Designing an antibody Fv against a phage DNA-binding protein

The target is an excisionase-family phage DNA-binding protein from Treponema.

Target sequence: MIMNMKQVMELTGYTQSYIYNLVHKKMIPVYKPNGGRLFFVKEEIEQWLLGGRQMTSEEMHKEADKMLLDMAARRSKRRTK

Starting Fv, numbered sequentially along each chain: VH: EVQLQQSGPELVKPGASVKMSCKASGYTNEANIFHWVKQKPGQGLEWIGYIFLNTGSTKYNEKFKGKATLTSDKSSSTAYMELSSLTSEDSAVYYCARGRHFEYWGQGTLVTVSA VL: DIVMTQSPATLSVTPGDRVSLSCRASQSVGNNLHWYRQKSHESPRLLIKYVSELESGIPSRFSGSGSGSDFTLSINSVEPEDVGVYYCQNRGKNTVTFGSGTKLEIK

Co-folded model of the target and the binder:
């Protein structure tokens, strides 16, 4: 499930500033396609909270690209003209 | 400082159920994920499952499915565990632990199942 | 499921000794391997996370090493306060597994 910042805060109990700090330190699984809005995957956050290894910057970019491709694939299937 | 206060010891009969609590107090930046761990006298640690306090989302060790039920009360910052159909194999100390790396532990709740 | 086997089961030492405690996983756990100590009549305490990362407040005489399925906790000079049972732990995608434990005693 895709989550925004507010949903991650509710799940984890973390503050927004703490989550931003984790993102800046590359300590939390996150997607920032086009360098814009942050997206999170619920299952990855839950697994990360169990102590899953932290992603490197390269791994985070690879997962963001995969997420963008999956979202684009869903939009192209919903052709409305 | 963060403290996890667990409910007091329980002496119960076989076949009964028991519900214990783990109340969190104090501020921490650690996640609101609460784990439950069983330790029989003189034995090692056995993970039961976890619960996310705010959403109630749970995961169980397969061994404890049907034995343990985890719930939470967000407003009181309290996690609960209920053990059902108790047998002598359930006699143990039960710990709650909080955080990504089990950073905070309660003092344990002793459950004694006595015929 | 993953089985975590620790050896030796009991280790009796003299203060000042250098000791090593082994943890072997039944399959590779990568670096998702952590160490806890439980003193008599106390709750467990986190010592080391991710194989070798020492938790804040833990004395530098403690260290961890290993990879894949074979891991070691080392104490370079044992002190009397180090007695207790040491557990390794793996946190997989959907499970948490503790090792069998090593009891450290002072002769």
């Amino acid at each position: 499930m895709i989550m925004n910042m507010k949903q991650v805060m509710e799940l984890t109990g973390y503050t927004q500033s703490y989550i931003y700090n984790l993102v800046h330190k590359k300590m939390i699984p996150v997607y920032k396609p086009n360098g814009g809005r942050l997206f999170f995957v619920k299952e990855e956050i839950e697994q990360w909270l169990l102590g899953g290894r932290q992603m490197t910057s390269e791994e985070m970019h690879k997962e963001a690209d995969k997420m963008l491709l999956d979202m684009a694939a869903r939009r192209s299937k919903r052709r409305t003209k | 400082e963060v403290q996890l206060q667990q409910s007091g010891p329980e002496l119960v009969k076989p076949g009964a159920s028991v519900k214990m609590s783990c109340k969190a107090s104090g501020y921490t930046n650690e996640a609101n994920i609460f784990h439950w761990v069983k330790q029989k006298p003189g034995q090692g640690l056995e993970w039961i499952g976890y619960i996310f306090l705010n959403t109630g989302s749970t995961k169980y060790n397969e061994k404890f499915k049907g034995k343990a039920t985890l719930t939470s009360d967000k407003s009181s910052s309290t996690a609960y565990m209920e053990l059902s159909s108790l047998t002598s194999e359930d006699s143990a100390v039960y710990y709650c632990a909080r955080g990504r790396h089990f950073e905070y532990w309660g003092q344990g709740t002793l459950v004694t199942v006595s015929a | 499921d993953i089985v975590m086997t620790q050896s030796p089961a009991t280790l009796s030492v003299t203060p000042g000794d250098r000791v090593s405690l082994s943890c072997r996983a039944s399959q590779s756990v990568g670096n998702n391997l952590h160490w806890y100590r439980q003193k008599s009549h106390e709750s467990p305490r986190l010592l080391i996370k991710y194989v070798s990362e020492l938790e804040s407040g833990i004395p530098s005489r403690f260290s961890g090493s290993g990879s894949g399925s074979d891991f070691t906790l080392s104490i370079n000079s044992v002190e009397p306060e180090d007695v207790g049972v040491y557990y390794c732990q793996n946190r997989g995608k959907n499970t948490v597994t503790f090792g069998s434990g090593t009891k450290l005693e002072i002769k």

All structures and binding outcomes here are computed, not measured in the lab.

1. VH Ala31 rests against target Tyr14 and Leu49, while VH Arg100 contacts target Trp48 and Leu49 and hydrogen-bonds to the Trp48 and Gly52 backbone. Are VH Ala31Gly and Arg100Asn likely to make the binder stickier? Prediction: no, likely less sticky. No reliable bound structure emerges; shortening both side chains may remove needed support.

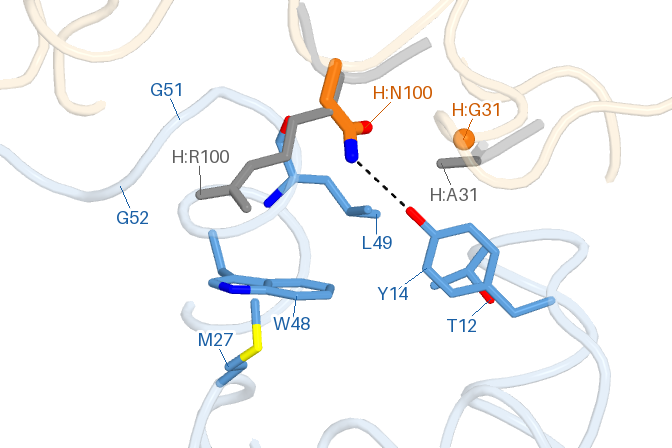
VH Arg100Asn and Ala31Gly near target Tyr14, Trp48, Leu49 and Gly52, with old side chains gray, new ones orange and target residues blue. In every panel, a dashed line is a polar contact in that particular model; the discussion ignores those that don't recur across predictions.

2. VH Asn29 lies against target Tyr18, and VL Asn31 has no consistent contact. What's the verdict on VH Asn29Ile with VL Asn31Ser? Prediction: neutral, with binding about unchanged. The isoleucine still meets Tyr18, and the serine hydrogen-bonds to target Arg53 without evident net benefit.

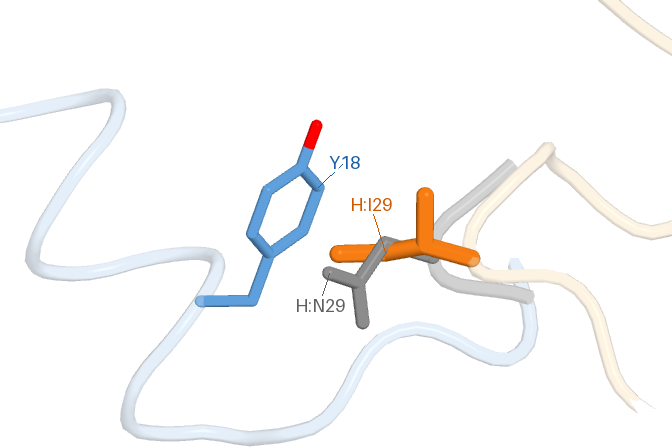
VH Asn29Ile beside target Tyr18.

3. VH Asn32 shares a backbone hydrogen bond with target Thr12, and VL Lys93 contacts target Gln47. Is VH Asn32Ser with VL Lys93Arg affinity-enhancing, affinity-reducing or neutral? Prediction: neutral. The arginine only grazes Gln47, but the serine keeps the Thr12 bond, plausibly because it uses only main-chain atoms.

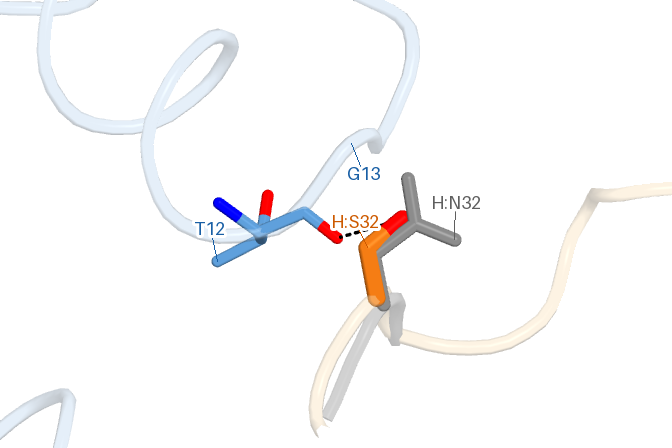
VH Asn32Ser beside target Thr12 and Gly13.

4. VH Phe52 nestles against target Leu11, Glu46 and Leu49. Is VH Phe52Trp an improvement or a regression over the parent sequence, the best so far? Prediction: a regression. The binder cannot be placed reliably. The larger ring may fit poorly among these helical residues.

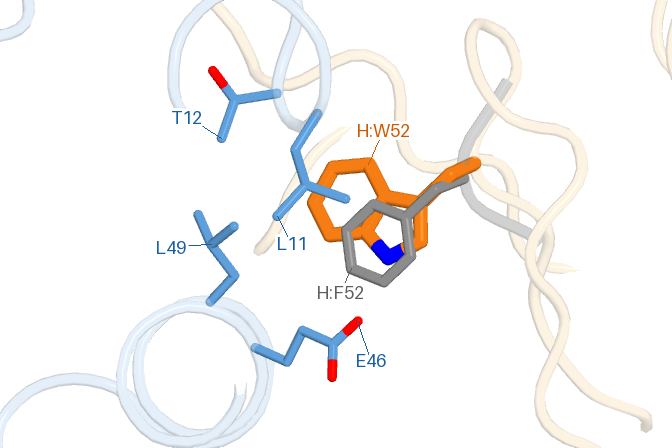
VH Phe52Trp among target Leu11, Glu46 and Leu49.

5. VH Asn29 meets target Tyr18, while VL Arg91 contacts target Leu50 and hydrogen-bonds to its backbone. True or false: VH Asn29Ile with VL Arg91Gly binds less tightly than the parent sequence? Prediction: false; it binds far more tightly, and both changes carry forward. The isoleucine stays on Tyr18, and the glycine skims target Leu50 to Gly52. VH Arg100 gains a backbone bond with target Gly51, and VL Asn32 reaches target Gly52 and Arg53, although VH Phe52 leaves target Glu46. Removing bulk may let this target loop settle closer, but neither change is tested alone.

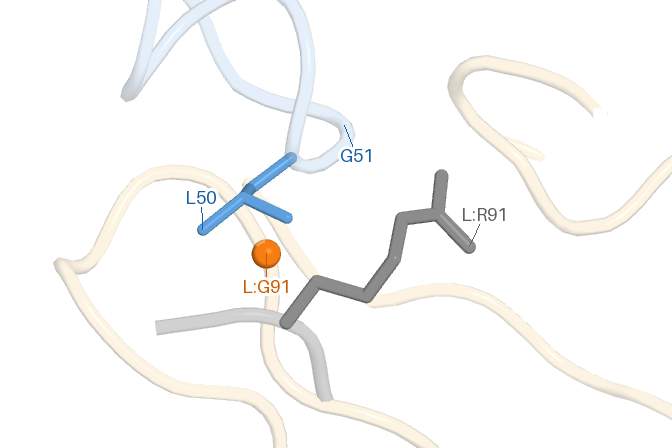
VL Arg91Gly beside target Leu50 and Gly51.

6. VH Thr55 now touches target Glu10 and Leu11, while VL Asn31 lacks a steady partner. Are VH Thr55Val and VL Asn31Ser likely to make the binder stickier? Prediction: yes, likely stickier, and both are kept. Valine holds the same contacts, serine brushes target Arg53 and Glu59, and VH Phe52 regains target Glu46. A methyl replacing a hydroxyl may suit nonpolar Leu11, though the credit cannot be divided.

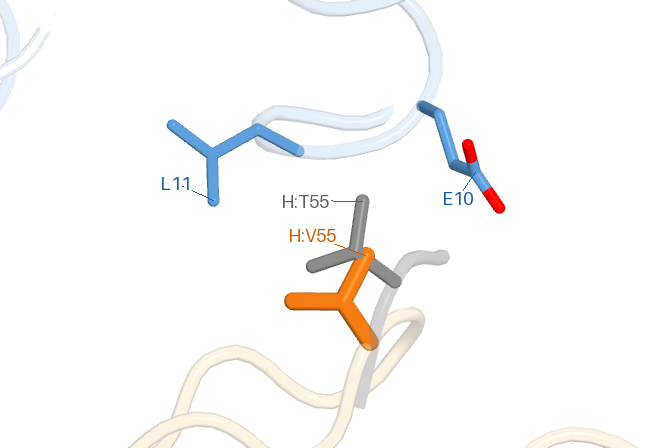
VH Thr55Val beside target Glu10 and Leu11.

7. VL Asn32 lies against target Gly52 and hydrogen-bonds to the Arg53 backbone. What's the verdict on VL Asn32Thr? Prediction: unfavourable, with weaker binding. Threonine merely grazes target Gly51 and Gly52, and VL Asn94 loses its hydrogen bond to target Gln47. The shorter side chain probably cannot reach Arg53.

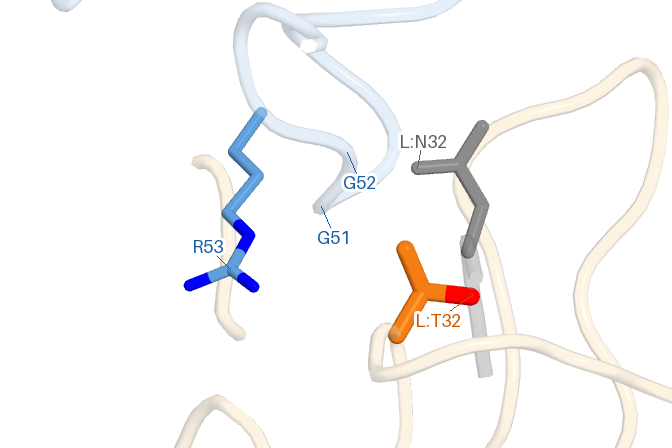
VL Asn32Thr beside target Gly51, Gly52 and Arg53.

8. VH Phe52 contacts target Leu11, Glu46 and Leu49. Is VH Phe52Ser affinity-enhancing, affinity-reducing or neutral? Prediction: affinity-reducing. Serine hydrogen-bonds to the target's Thr12 backbone, and contacts form elsewhere with target Leu50 and Gly51. These apparently cannot replace the ring's broad nonpolar surface.

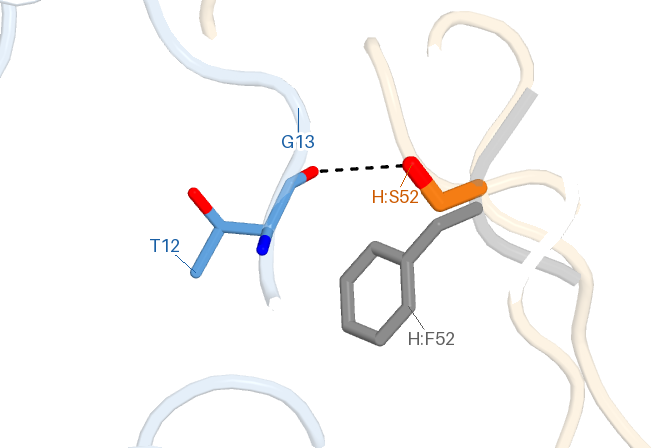
VH Phe52Ser near target Thr12 and Gly13, with the old binder overlaid on the new pose.

9. VH Ile29 touches target Tyr18, and VH Val55 touches target Glu10 and Leu11. Is VH Ile29Ala with Val55Asn an improvement or a regression? Prediction: a large regression. Alanine still meets Tyr18, but the asparagine finds no stable contact, and neighbouring VH Asn54 loses its bond to the Glu10 backbone. Reduced nonpolar surface at either position could be responsible.

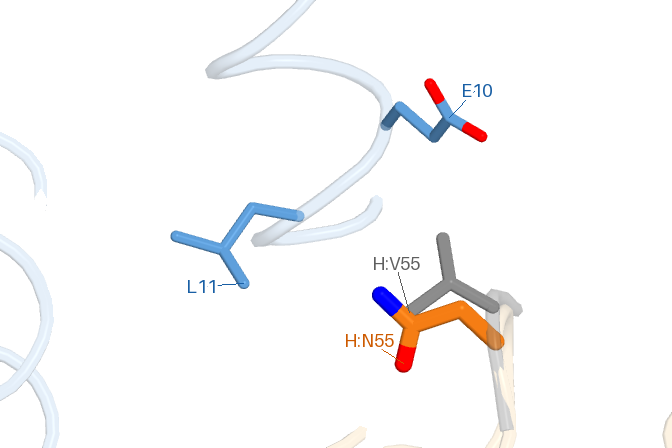
VH Val55Asn beside target Glu10 and Leu11.

10. VH Ile29 rests on target Tyr18, and VL Gly92 shares a backbone hydrogen bond with target Leu50. True or false: VH Ile29Leu with VL Gly92Asn binds less tightly? Prediction: true, far less tightly. The leucine keeps Tyr18, but the asparagine only skims target Gln47 and Leu50, and VH Arg100 and VL His34 lose bonds to target Gly51. Replacing glycine may disturb a close backbone fit, though both changes could contribute.

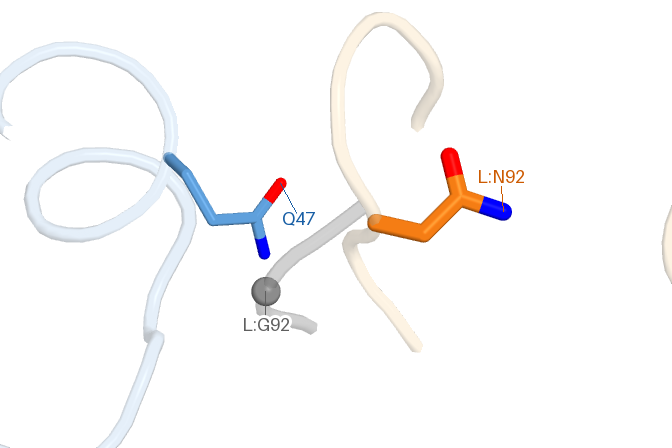
VL Gly92Asn near target Gln47, with the old binder overlaid on the new pose.

11. VH Tyr50 presses against target Leu50, and VL Gly91 lightly touches target Leu50 to Gly52. Are VH Tyr50Gln and VL Gly91Ser likely to make the binder stickier? Prediction: no, likely far less sticky. Glutamine still contacts Leu50 and serine grazes it, but the binder shifts. VH Ser57 gains hydrogen bonds to target Lys42 and Glu46, while contacts with target Thr12, Gly51 and Gly52 are lost. Losing the ring, crowding the loop, or both may be responsible.

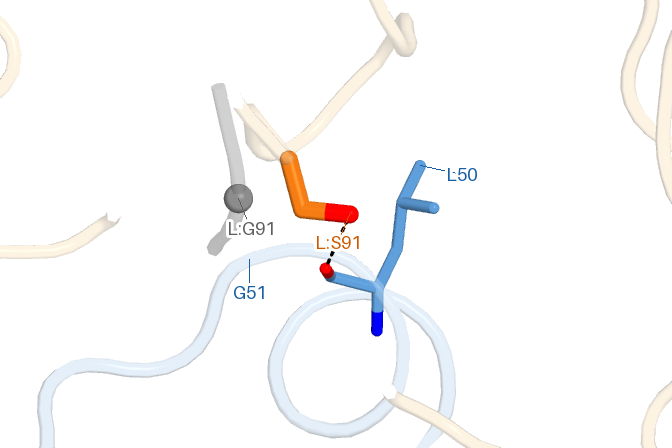
VL Gly91Ser beside target Leu50 and Gly51.

12. VL Tyr50 lies against target Gly52 and Arg53, hydrogen-bonding to the Gly52 backbone. What's the verdict on VL Tyr50Trp? Prediction: unfavourable, with much weaker binding. Tryptophan keeps the packing without the bond, the binder moves, and VH Arg100 loses some of its hold on target Trp48 and Gly51. The bulkier ring probably forces a poorer seating.

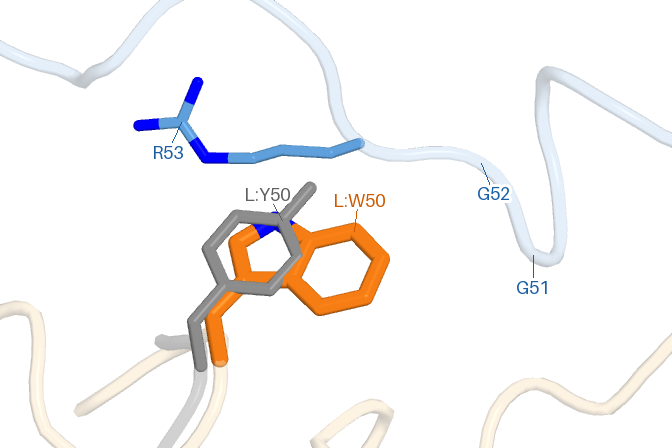
VL Tyr50Trp near target Gly51, Gly52 and Arg53, with the old binder overlaid on the new pose.

13. VH Phe52 contacts target Leu11, Glu46 and Leu49, and VL Gly92 bonds to the target's Leu50 backbone. Is VH Phe52Met with VL Gly92Arg affinity-enhancing, affinity-reducing or neutral? Prediction: strongly affinity-reducing. Methionine settles against target Thr12 and Leu49, while arginine makes no lasting contact. This candidate may weaken two anchors at once.

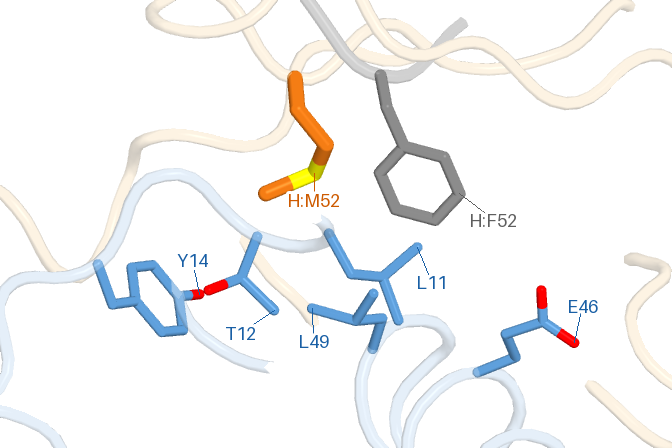
VH Phe52Met among target Leu11, Thr12, Glu46 and Leu49.

14. VH Asn32 touches target Thr12 and shares a backbone bond with it, while VL Ser31 brushes target Arg53 and Glu59. Is VH Asn32Glu with VL Ser31Asn an improvement or a regression? Prediction: a large regression. Glutamate only grazes target Gly13, asparagine grazes Arg53, and bonds to the target backbone at Leu50, Gly51 and Arg53 disappear. A charge may be unwelcome beside Thr12, though its effect is not isolated.

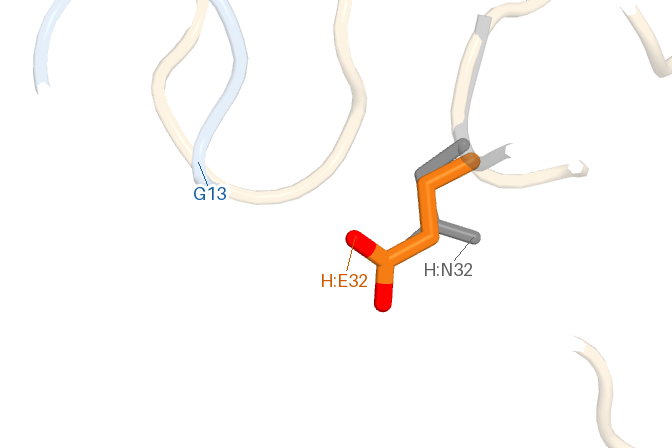
VH Asn32Glu near target Gly13, with the old binder overlaid on the new pose.

15. VH Ile33 contacts target Leu49, and VL Gly91 skims target Leu50 to Gly52. True or false: VH Ile33Phe with VL Gly91Arg binds less tightly? Prediction: true, far less tightly. The candidate yields no dependable complex. Both changes add bulk, which may prevent a close approach.

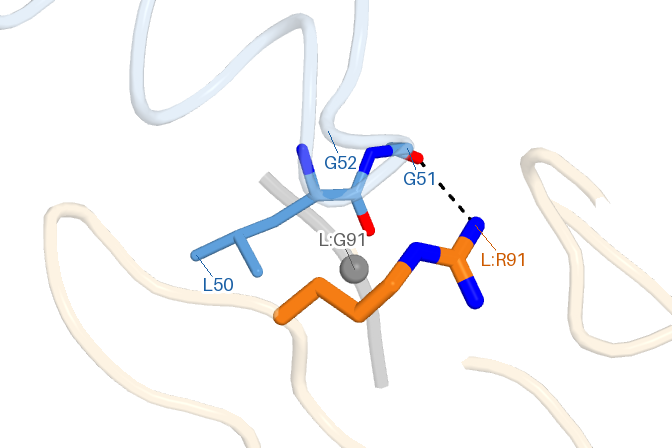
VL Gly91Arg beside target Leu50, Gly51 and Gly52.

16. VH Arg100 lies against target Trp48 and Leu49 and bonds to the backbone of Trp48, Gly51 and Gly52; VL Thr95 grazes target Leu50. Are VH Arg100Phe and VL Thr95Asp likely to make the binder stickier? Prediction: no, likely far less sticky. The bound arrangement is uncertain. Phenylalanine cannot supply arginine's side-chain hydrogen bonds, and aspartate may put charge beside a leucine; either could hurt.

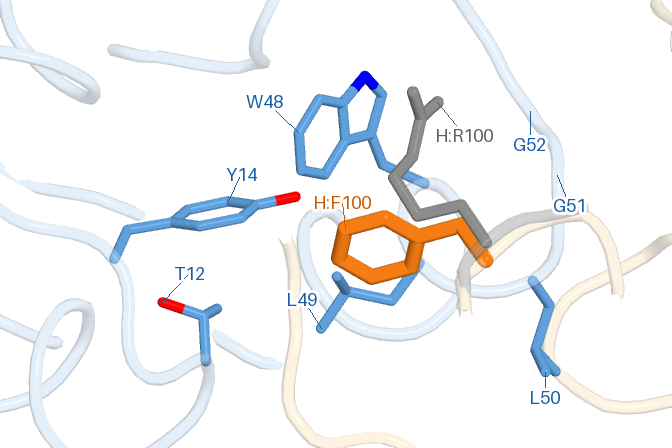
VH Arg100Phe near target Trp48, Leu49, Gly51 and Gly52, with the variant overlaid on the earlier design's pose.

17. VH Asn32 touches target Thr12, and their backbones share a hydrogen bond. What's the verdict on VH Asn32Leu? Prediction: favourable; binding improves, and the change is kept. Leucine preserves both interactions and also lies against target Gly13. Extra nonpolar contact around an intact backbone bond probably explains the gain.

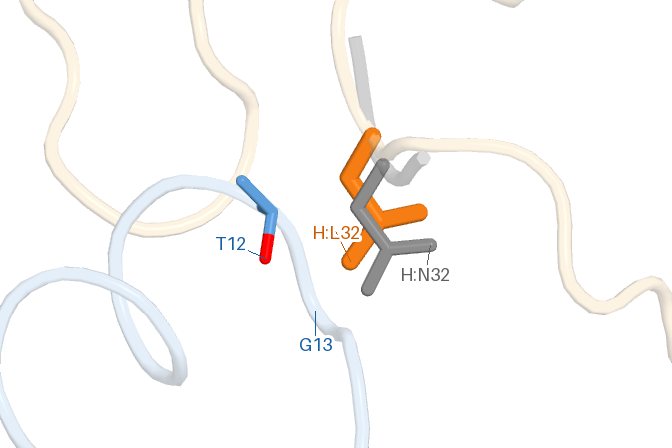
VH Asn32Leu beside target Thr12 and Gly13.

The best design carries VH Asn29Ile, Asn32Leu and Thr55Val with VL Asn31Ser and Arg91Gly. Its interface is confidently modelled, and it is predicted to bind far better than the start.

Final sequence: VH: EVQLQQSGPELVKPGASVKMSCKASGYTIEALIFHWVKQKPGQGLEWIGYIFLNVGSTKYNEKFKGKATLTSDKSSSTAYMELSSLTSEDSAVYYCARGRHFEYWGQGTLVTVSA VL: DIVMTQSPATLSVTPGDRVSLSCRASQSVGSNLHWYRQKSHESPRLLIKYVSELESGIPSRFSGSGSGSDFTLSINSVEPEDVGVYYCQNGGKNTVTFGSGTKLEIK

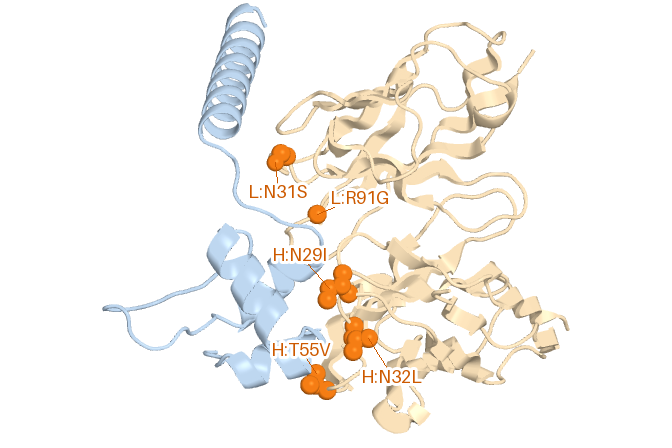
The final complex, with the target pale blue, the binder pale orange and side chains that differ from the start as orange spheres.

What does this target want? Along its helices, the predictions favour nonpolar packing of the right size: VH Phe52 against target Leu11, Glu46 and Leu49, VH Val55 against target Glu10 and Leu11, VH Leu32 against target Thr12, and VH Tyr50 against target Leu50.

From target Trp48 to Arg53, they favour hydrogen bonds to the backbone, supplied by VH Arg100 and VL Asn32, His34 and Gly92, with glycine at VL 91 apparently leaving room. They disfavour tryptophan at VH 52 or VL 50, serine at VH 52 and threonine at VL 32. Paired changes also suggest, less firmly, avoiding side chains at VL 91 and 92, negative charge at VH 32, and the loss of VH Arg100.